The starting design was an antibody Fv that sat against a largely helical face of a bacterial ABM domain-containing protein. Structures and binding changes alike were predicted by a model, not measured.

Target: MLVVNRFRVPLEEGETFRAELETAHVALAACVGYVDGEIGRNVDEPGLWVLTTRWENVGSYRRALSSYDVKLRAVMVLSRAIEEPSAYEPAGPGTTLNIESTRSLG

Starting design: VH: QVQLVQSGAEVKKPGASVKVSCKAFGYTFTDYGIHWVRQAPGQGLEWVGWIIPEDGFSRYAQKFQGRVTMTRDTSISTAYMELSRLRSDDTAVYYCARNMKDSFDILESWGQGTMVTVSS VL: DIQMTQSPSSVSASVGDRVTIACQASQYISDFLNWYQQRPGKAPQLLIYKATTLHSGVPSRFSGSGSGTDFTLTINSLQPEDFATYYCQQGDGWNPTFGGGTKLEIK

Modelled complex:
Amino acid sequence: MLVVNRFRVPLEEGETFRAELETAHVALAACVGYVDGEIGRNVDEPGLWVLTTRWENVGSYRRALSSYDVKLRAVMVLSRAIEEPSAYEPAGPGTTLNIESTRSLG
Amino acid sequence: QVQLVQSGAEVKKPGASVKVSCKAFGYTFTDYGIHWVRQAPGQGLEWVGWIIPEDGFSRYAQKFQGRVTMTRDTSISTAYMELSRLRSDDTAVYYCARNMKDSFDILESWGQGTMVTVSS
Amino acid sequence: DIQMTQSPSSVSASVGDRVTIACQASQYISDFLNWYQQRPGKAPQLLIYKATTLHSGVPSRFSGSGSGTDFTLTINSLQPEDFATYYCQQGDGWNPTFGGGTKLEIK
């Protein structure tokens, strides 16, 4: 399971935001079912940031978001994400597509 | 053993503010979140917001954004909800609720409710 | 916010009957669905969490089912104390939201 969260951040806030996003990433990384992740910044729009994480399944990711530790340590920054569907099933070669219909209505 | 005890009923005029308290007993106050949920007479439950007592960070339902403030005093294990610019449709019972261990959005323990009446 | 739709809004039944209450989410919420019972004049009480797990002390005549968007609360062999209002609530989004409630009345 791949999760992509994107953030629009004023350039002058970039270093503060970087530190906050790393704290949120550490909190997520401590959760059951976390696999790996990376923080990035767009090379063309330096106010656009991304947190990518991988999880064993969508349930582990959603349980992590409902945990007290993630709420305490990460919710301030994670709630700033651009409002969009963030969870993706793997779709590379040799994968099975498991989602049969549109689920997110926004 | 877990108990949430709320302040008494309030009667307010339109345009005023109300501050409801929720005192926690039987657990470590800063280890759990507090949600506020209201219920207008004869109506369903409506989530107002939550607060994280350890750092005071709060999140509110959109319809209350700009009118509600949630605070706490950790020295007396008490959460507060203040609603401003009251209208007659704010008349409701206001509940505080604590989350279940390790599950922030499961509301395990509830206060007795505080009736707030806004006379028009 | 995720909208929760309950049906029916009310139901009349007799002691001993089997009753089902439906709850539908406006988007996929996996199993992050909780049920609450509210007796007249009382605060709500947690009944079922994670769609199917009975909270401590809840009688086995209560059961929950569903995943994704469609959920059901079932009460087998109704007892007099079961006449109350039932609410579903999603816990998947940043903002929890409740269904409109289902009032269970004695026939």
């Amino acid at each position: 399971m791949l999760v992509v969260n994107r953030f629009r951040v004023p350039l002058e806030e970039g270093e503060t935001f970087r530190a906050e996003l790393e704290t949120a990433h550490v909190a997520l990384a401590a959760c059951v079912g976390y696999v790996d992740g990376e923080i990035g910044r767009n090379v063309d729009e330096p106010g656009l940031w991304v947190l990518t994480t991988r999880w064993e399944n969508v349930g582990s990711y959603r349980r992590a978001l409902s945990s007290y530790d993630v709420k305490l340590r990460a919710v301030m920054v994670l709630s700033r994400a651009i409002e969009e569907p963030s969870a993706y099933e793997p779709a590379g070669p040799g994968t099975t597509l498991n989602i049969e219909s549109t689920r997110s209505l926004g | 053993q877990v108990q949430l005890v709320q302040s008494g009923a309030e009667v307010k005029k339109p345009g005023a503010s109300v501050k409801v308290s929720c005192k926690a007993f039987g657990y470590t106050f800063t280890d759990y979140g507090i949600h506020w949920v209201r219920q207008a007479p004869g109506q369903g439950l409506e989530w107002v917001g939550w607060i994280i007592p350890e750092d005071g960070f709060s999140r509110y339902a959109q319809k209350f954004q700009g009118r509600v403030t949630m605070t706490r005093d950790t020295s007396i294990s008490t959460a507060y909800m203040e609603l401003s610019r009251l209208r007659s449709d704010d008349t409701a019972v206001y509940y505080c609720a604590r989350n279940m261990k390790d599950s922030f959005d499961i509301l395990e323990s509830w206060g007795q409710g505080t009736m707030v009446t806004v006379s028009s | 916010d995720i909208q929760m739709t309950q049906s029916p809004s009310s139901v009349s039944a007799s002691v001993g009957d089997r009753v089902t209450i439906a709850c539908q989410a406006s988007q996929y919420i996996s199993d992050f669905l909780n049920w609450y019972q509210q007796r007249p004049g009382k605060a709500p009480q947690l009944l079922i969490y994670k769609a199917t797990t009975l909270h401590s002390g809840v009688p086995s005549r209560f059961s929950g089912s569903g995943s994704g968007t469609d959920f059901t609360l079932t009460i087998n062999s109704l007892q007099p104390e079961d006449f109350a209002t039932y609410y579903c609530q999603q816990g998947d989004g940043w903002n929890p939201t409740f269904g409109g409630g289902t009032k269970l009345e004695i026939k």

Numbering is sequential along each chain. Binder residues are marked VH or VL, and unmarked residues are the target's. VH CDR2 lay across Tyr68, Lys71, Leu72, Val75 and Met76, while VH CDR3 hydrogen-bonded to Ser66 and formed a salt bridge with Lys71. The VL loops met Arg62 and Arg63 and reached over to Val75, Leu78 and Ser79. Each variant was built on, and compared with, the best design so far, called the template.

The first variant changed VL aspartate 92 to glycine, removing a CDR3 side chain that formed a salt bridge with Arg62. It ranked better and became the template. VL Gly92 hydrogen-bonded to Arg62 through its backbone, and VH Phe104 and VH Asp105 gained backbone hydrogen bonds to Ser66. Glycine's flexibility may have let the loops settle enough to repay the lost charge pair.

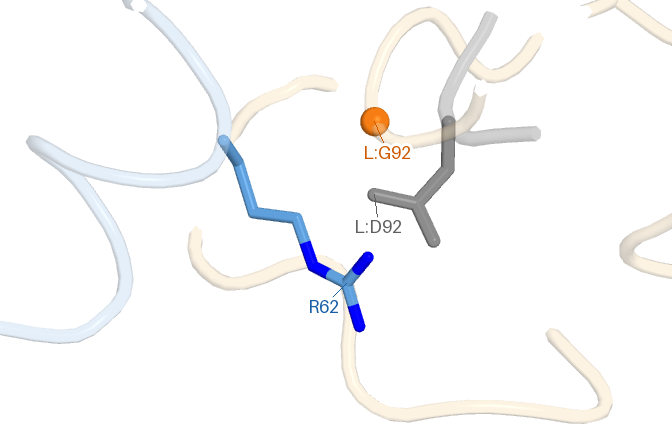
VL aspartate 92 to glycine beside Arg62, with the old side chain in gray, the new residue in orange and the target in blue. Here and below, any dashes link polar atoms that lie close in one sampled model; a bond that most other predictions lack is treated as absent in the text.

In CDR3, VH Asp102 only grazed Ser67. Changing VH aspartate 102 to threonine sent computed binding down, and the template stayed. The threonine found no steady contact, and although VH Ser103 gained a hydrogen bond to Ser66, VH Phe104 lost part of its hold there. The aspartate may have helped shape the loop.

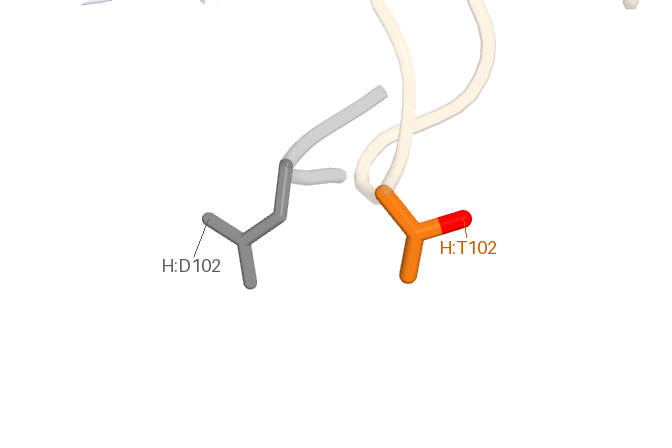
VH aspartate 102 to threonine, with no target residue near enough to draw.

Mutating VH isoleucine 52 to valine shortened a CDR2 side chain nestled among Tyr68, Lys71 and Leu72. The variant ranked far worse and was dropped. It could not be placed reliably on the target, suggesting that isoleucine's extra carbon filled space important to this interface.

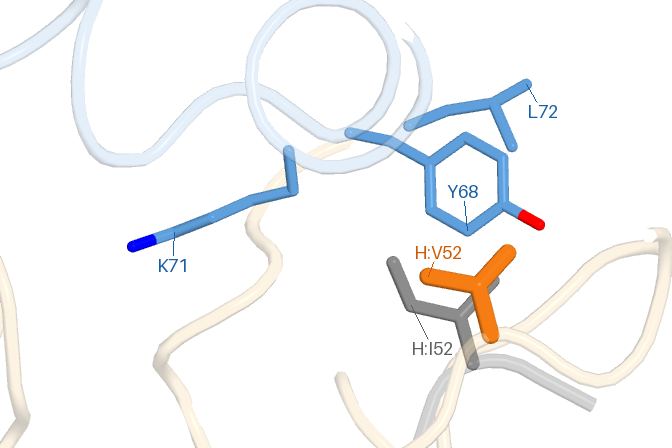
VH isoleucine 52 to valine among Tyr68, Lys71 and Leu72.

Another variant combined VH aspartate 102 to threonine with VH phenylalanine 104 to aspartate. The former residue skimmed Ser67, while the phenylalanine lay against Ser66, Tyr68 and Lys71 and bonded to Ser66 through its backbone. The pair was predicted to bind much more weakly and was set aside. No dependable pose emerged. Losing the ring may have compounded the threonine's harm in this setting.

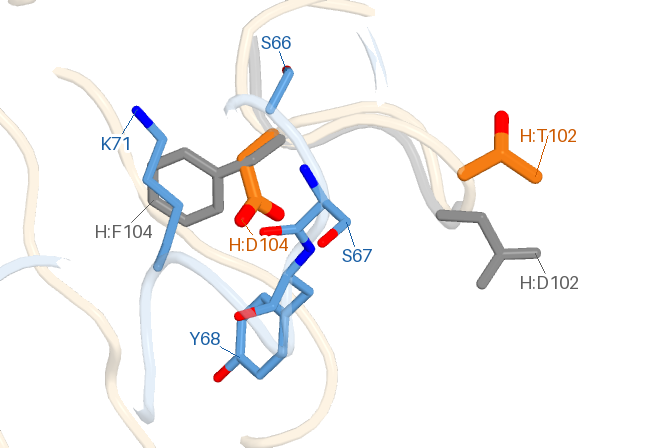
VH phenylalanine 104 to aspartate and VH aspartate 102 to threonine, laid onto the template's pose near Ser66, Ser67, Tyr68 and Lys71.

VH aspartate 105 to arginine reversed the charge of a CDR3 residue that hydrogen-bonded to Ser66 and paired with Lys71. Computed binding fell sharply, so the aspartate stayed. The variant's placement was uncertain, but a long, positive side chain probably traded the salt bridge for repulsion from Lys71.

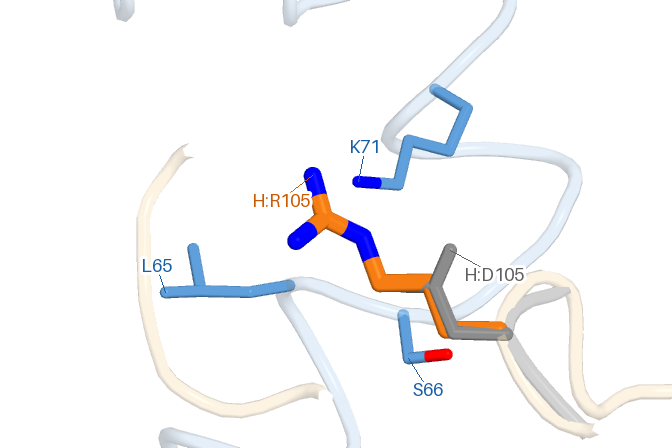
VH aspartate 105 to arginine, laid onto the template's pose near Leu65, Ser66 and Lys71.

Next came VH aspartate 55 to asparagine with VL tryptophan 94 to leucine. The CDR2 aspartate brushed Leu72, and the CDR3 tryptophan spread over Leu65, Val70, Lys71, Val75 and Leu78. This variant outperformed the template in silico and replaced it. VH Asn55 rested against Leu72, while VL Leu94 kept Val75, Leu78 and a backbone hydrogen bond to Lys71. A neutral amide plausibly suited the nonpolar Leu72 better than a charge did, though neither mutation was tested alone.

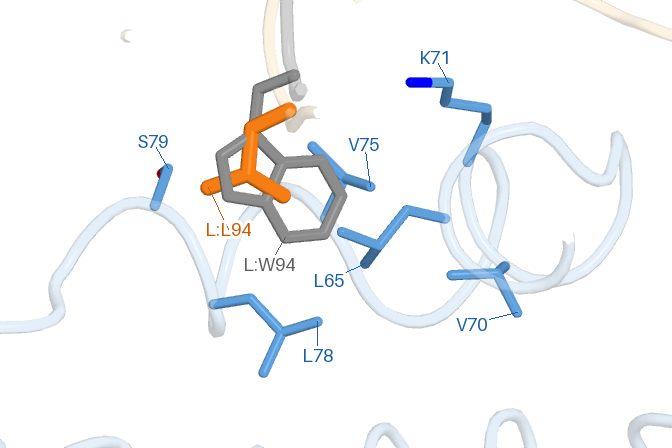
VL tryptophan 94 to leucine near Leu65, Val70, Lys71, Val75, Leu78 and Ser79.

VH serine 103 to glutamate altered a CDR3 position in faint contact with Ser66. Computed binding went up, and the mutation was carried forward. The glutamate itself still hardly met Ser66, but VH Asp102 gained a backbone hydrogen bond with Tyr68, VH Asn55 bonded to the Leu72 backbone, and VH Phe57 regained contact with Val75. The benefit therefore seemed indirect, perhaps from better seating of the loops.

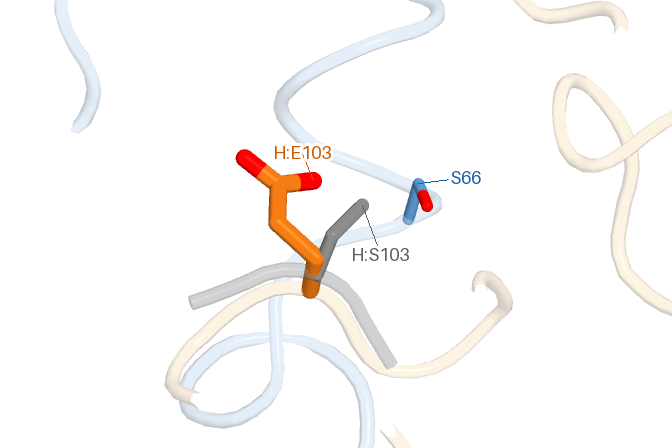
VH serine 103 to glutamate beside Ser66.

VH isoleucine 52 to valine was tried again on this template, where the isoleucine still touched Tyr68, Lys71 and Leu72. It ranked worse and was not kept. Valine reached Lys71 and Leu72 but not Tyr68, which also lost its backbone bond to VH Asp102. The longer side chain apparently helped to span all three residues.

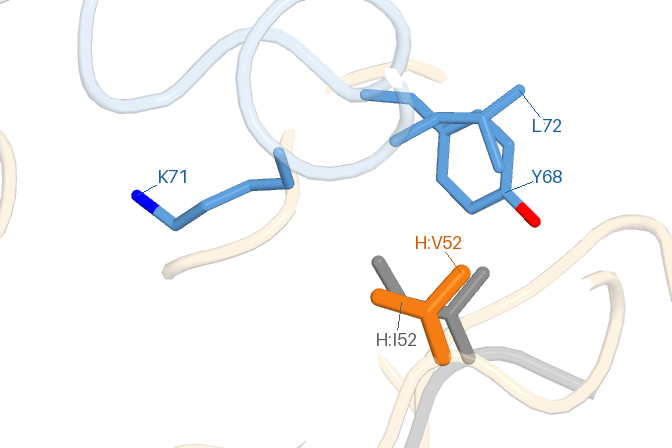
VH isoleucine 52 to valine in the updated template, with Tyr68, Lys71 and Leu72.

VH tryptophan 50 to glutamate replaced a CDR2 ring that leaned on Lys71 and Val75. The variant underperformed badly in silico and was discarded. With no trustworthy pose, the cause was unclear, but the mutation may have both opened a gap and put a charge beside the nonpolar Val75.

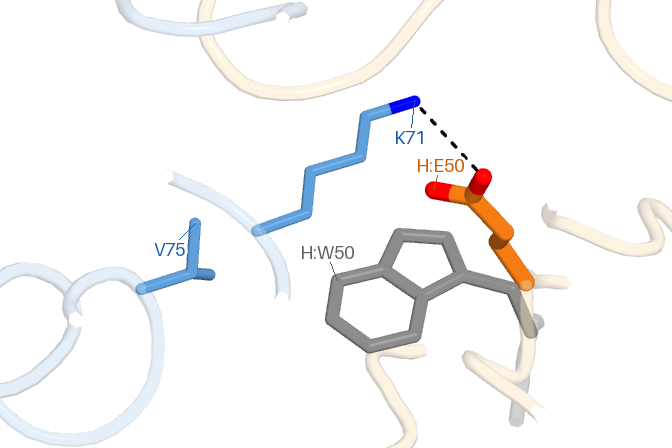
VH tryptophan 50 to glutamate near Lys71 and Val75.

In CDR1, VH tyrosine 32 to methionine changed a residue at the fringe of Tyr68. The variant was predicted to bind more weakly, and the tyrosine stayed. Methionine was equally peripheral, but the contacts that had arrived with VH Glu103 disappeared, despite a new hydrogen bond from VH Arg59 to Ser79. The tyrosine may have braced the neighboring loops.

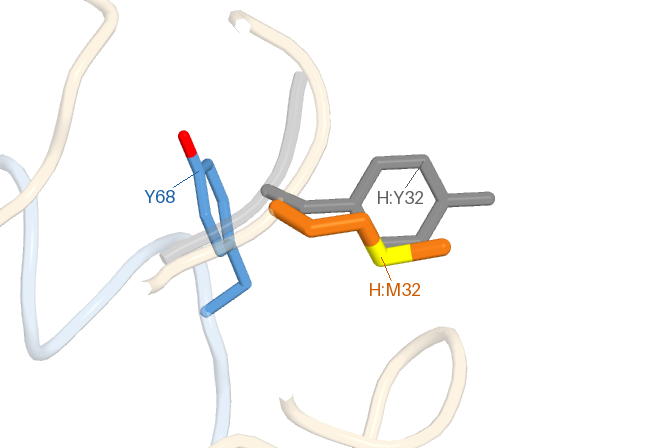
VH tyrosine 32 to methionine beside Tyr68.

VL phenylalanine 32 to leucine was paired with VL glycine 93 to histidine. The CDR1 phenylalanine covered Arg62, Arg63 and Ser66, whereas the CDR3 glycine scarcely reached Arg62 and Lys71. The pair ranked better and entered the template. VL Leu32 kept both arginines, VL His93 made little contact, and VH Arg59 gained a hydrogen bond to Ser79. VL Lys50 no longer sat near Arg63, possibly easing repulsion, but some favorable contacts were lost too, and neither mutation could be credited alone.

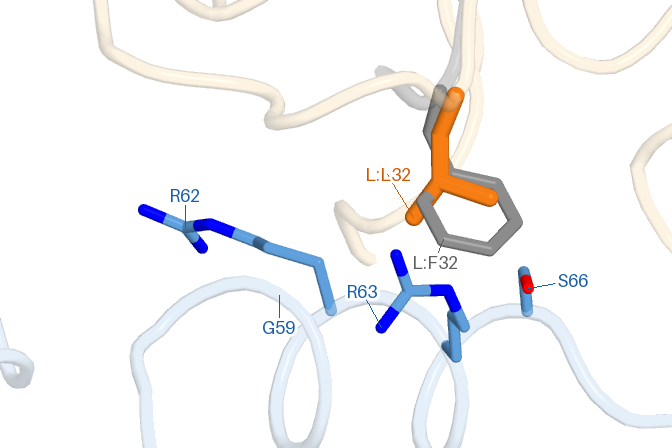
VL phenylalanine 32 to leucine near Gly59, Arg62, Arg63 and Ser66.

VH tryptophan 50 to glutamine and VH phenylalanine 104 to aspartate together removed two rings flanking Lys71, the first also touching Val75 and the second Tyr68. The variant was predicted to bind more tightly and became the template. VH Asp104 kept the backbone bond with Ser66 and added a salt bridge to Lys71, which VH Gln50 only brushed, and VH Ile52 regained contact with Tyr68. The new charge pair may have helped. Since the same aspartate had fared poorly alongside VH Thr102 in an earlier template, its value probably depended on its surroundings.

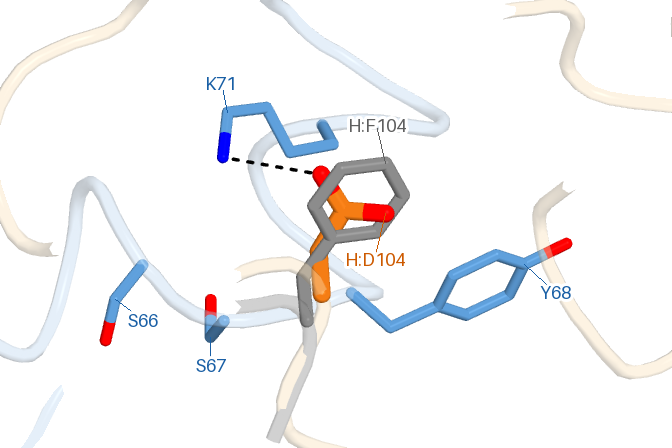
VH phenylalanine 104 to aspartate near Ser66, Ser67, Tyr68 and Lys71.

By now VL His93 lay against Arg62 and hydrogen-bonded to it. Changing VL histidine 93 to aspartate left computed binding about level, and the template stood. The aspartate formed a salt bridge with Arg62, which also gained hydrogen bonds from VL Gln27 and the VL Gly92 backbone. One polar partner seemingly served as well as another, perhaps because a charge pair must pay to shed its water.

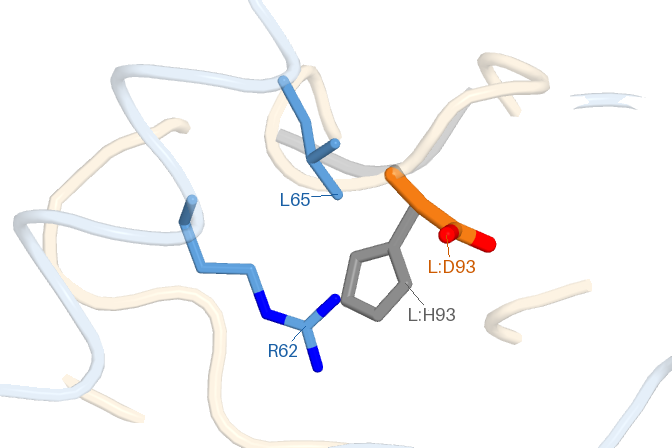
VL histidine 93 to aspartate beside Arg62 and Leu65.

VH arginine 59 to lysine preserved the charge of a CDR2 residue that touched Val75 and sat near the likewise positive Lys71. It ranked far worse, so arginine was retained. Lysine showed the same contacts, which left the large drop unexplained.

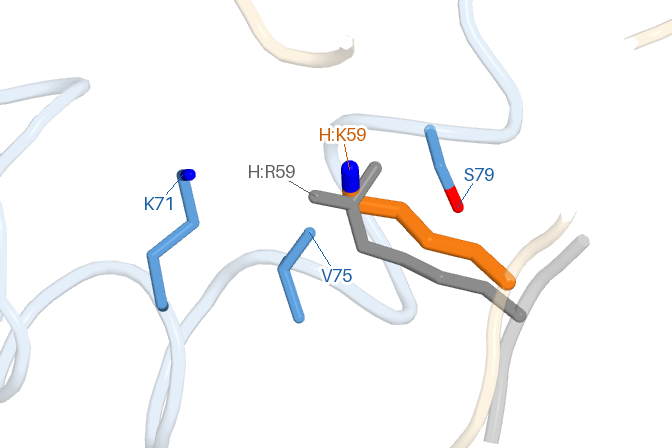
VH arginine 59 to lysine near Lys71, Val75 and Ser79.

VL serine 30 to aspartate came with VL histidine 93 to glycine. The CDR1 serine just reached Gly59, and the histidine bonded to Arg62. The variant ranked about even with the template and was not adopted. VL Asp30 pressed against Gly59 and formed a salt bridge with Arg63, while VL Gly93 largely let go of Arg62, which bonded instead to VL Gln27 and VL Gly92. Gains and losses may have canceled.

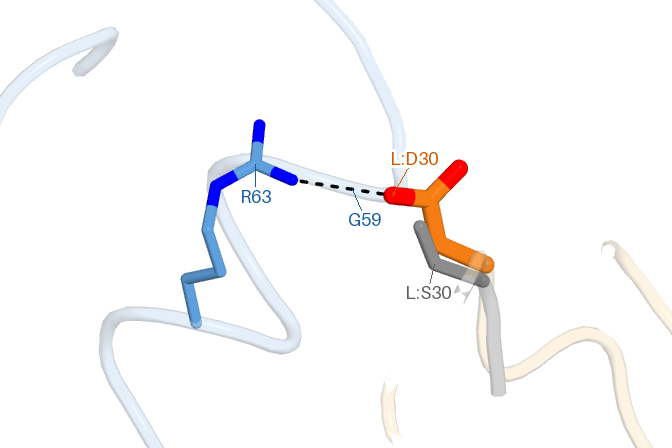
VL serine 30 to aspartate beside Gly59 and Arg63.

VH phenylalanine 57 to tyrosine was combined with VH aspartate 102 to isoleucine. The CDR2 ring rested on Val75 and Met76, and the aspartate shared a backbone hydrogen bond with Tyr68. Computed binding dropped steeply, and the template was unchanged. No reliable pose was found. A hydroxyl on a nonpolar patch could have been costly, or the branched isoleucine could have disturbed VH CDR3 as threonine seemed to, but the effects were not separated.

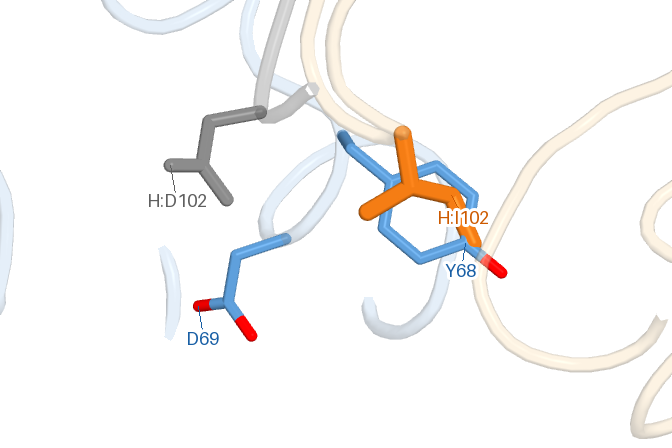
VH aspartate 102 to isoleucine, laid onto the template's pose near Tyr68 and Asp69.

The best design overall was the variant that introduced VH Gln50 and VH Asp104. It also carried VH Asn55, VH Glu103, VL Leu32, VL Gly92, VL His93 and VL Leu94. It ranked far better than the start, and its interface was predicted with confidence.

Best design: VH: QVQLVQSGAEVKKPGASVKVSCKAFGYTFTDYGIHWVRQAPGQGLEWVGQIIPENGFSRYAQKFQGRVTMTRDTSISTAYMELSRLRSDDTAVYYCARNMKDEDDILESWGQGTMVTVSS VL: DIQMTQSPSSVSASVGDRVTIACQASQYISDLLNWYQQRPGKAPQLLIYKATTLHSGVPSRFSGSGSGTDFTLTINSLQPEDFATYYCQQGGHLNPTFGGGTKLEIK

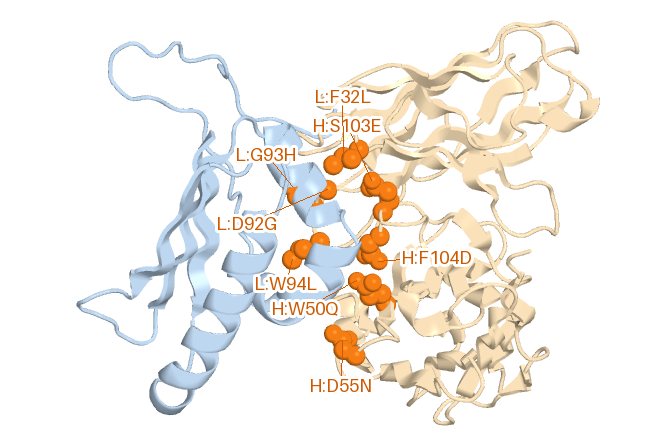
The whole final complex, with the target in pale blue, the binder in pale orange and side chains that differ from the start as orange spheres.

Against this target, the predictions favored nonpolar cover along the helical surface and acidic partners for Lys71. VH Ile52 spanned Tyr68, Lys71 and Leu72, VH Phe57 covered Val75 and Met76, and a neutral VH Asn55 bonded to the Leu72 backbone. VH Asp104 and VH Asp105 both paired with Lys71, while the backbone of their loop held Ser66 and Tyr68, doing best with VH Asp102 and VH Glu103 in place. Leucines sufficed at VL 94, against Leu78 and Ser79, and at VL 32, against Arg62 and Arg63. Those arginines were also held by the VL Tyr28 backbone and VL Asp31, respectively, and glycine was preferred to aspartate at VL 92.

The predictions disfavored shortening VH Ile52, a positive charge at VH 105, glutamate at VH 50, and the replacements tried for VH Tyr32, VH Arg59 and VH Asp102. Variants with extra salt bridges to Arg62 or Arg63 brought no net computed gain, so a well-seated backbone appeared to matter more than matching every charge on the target.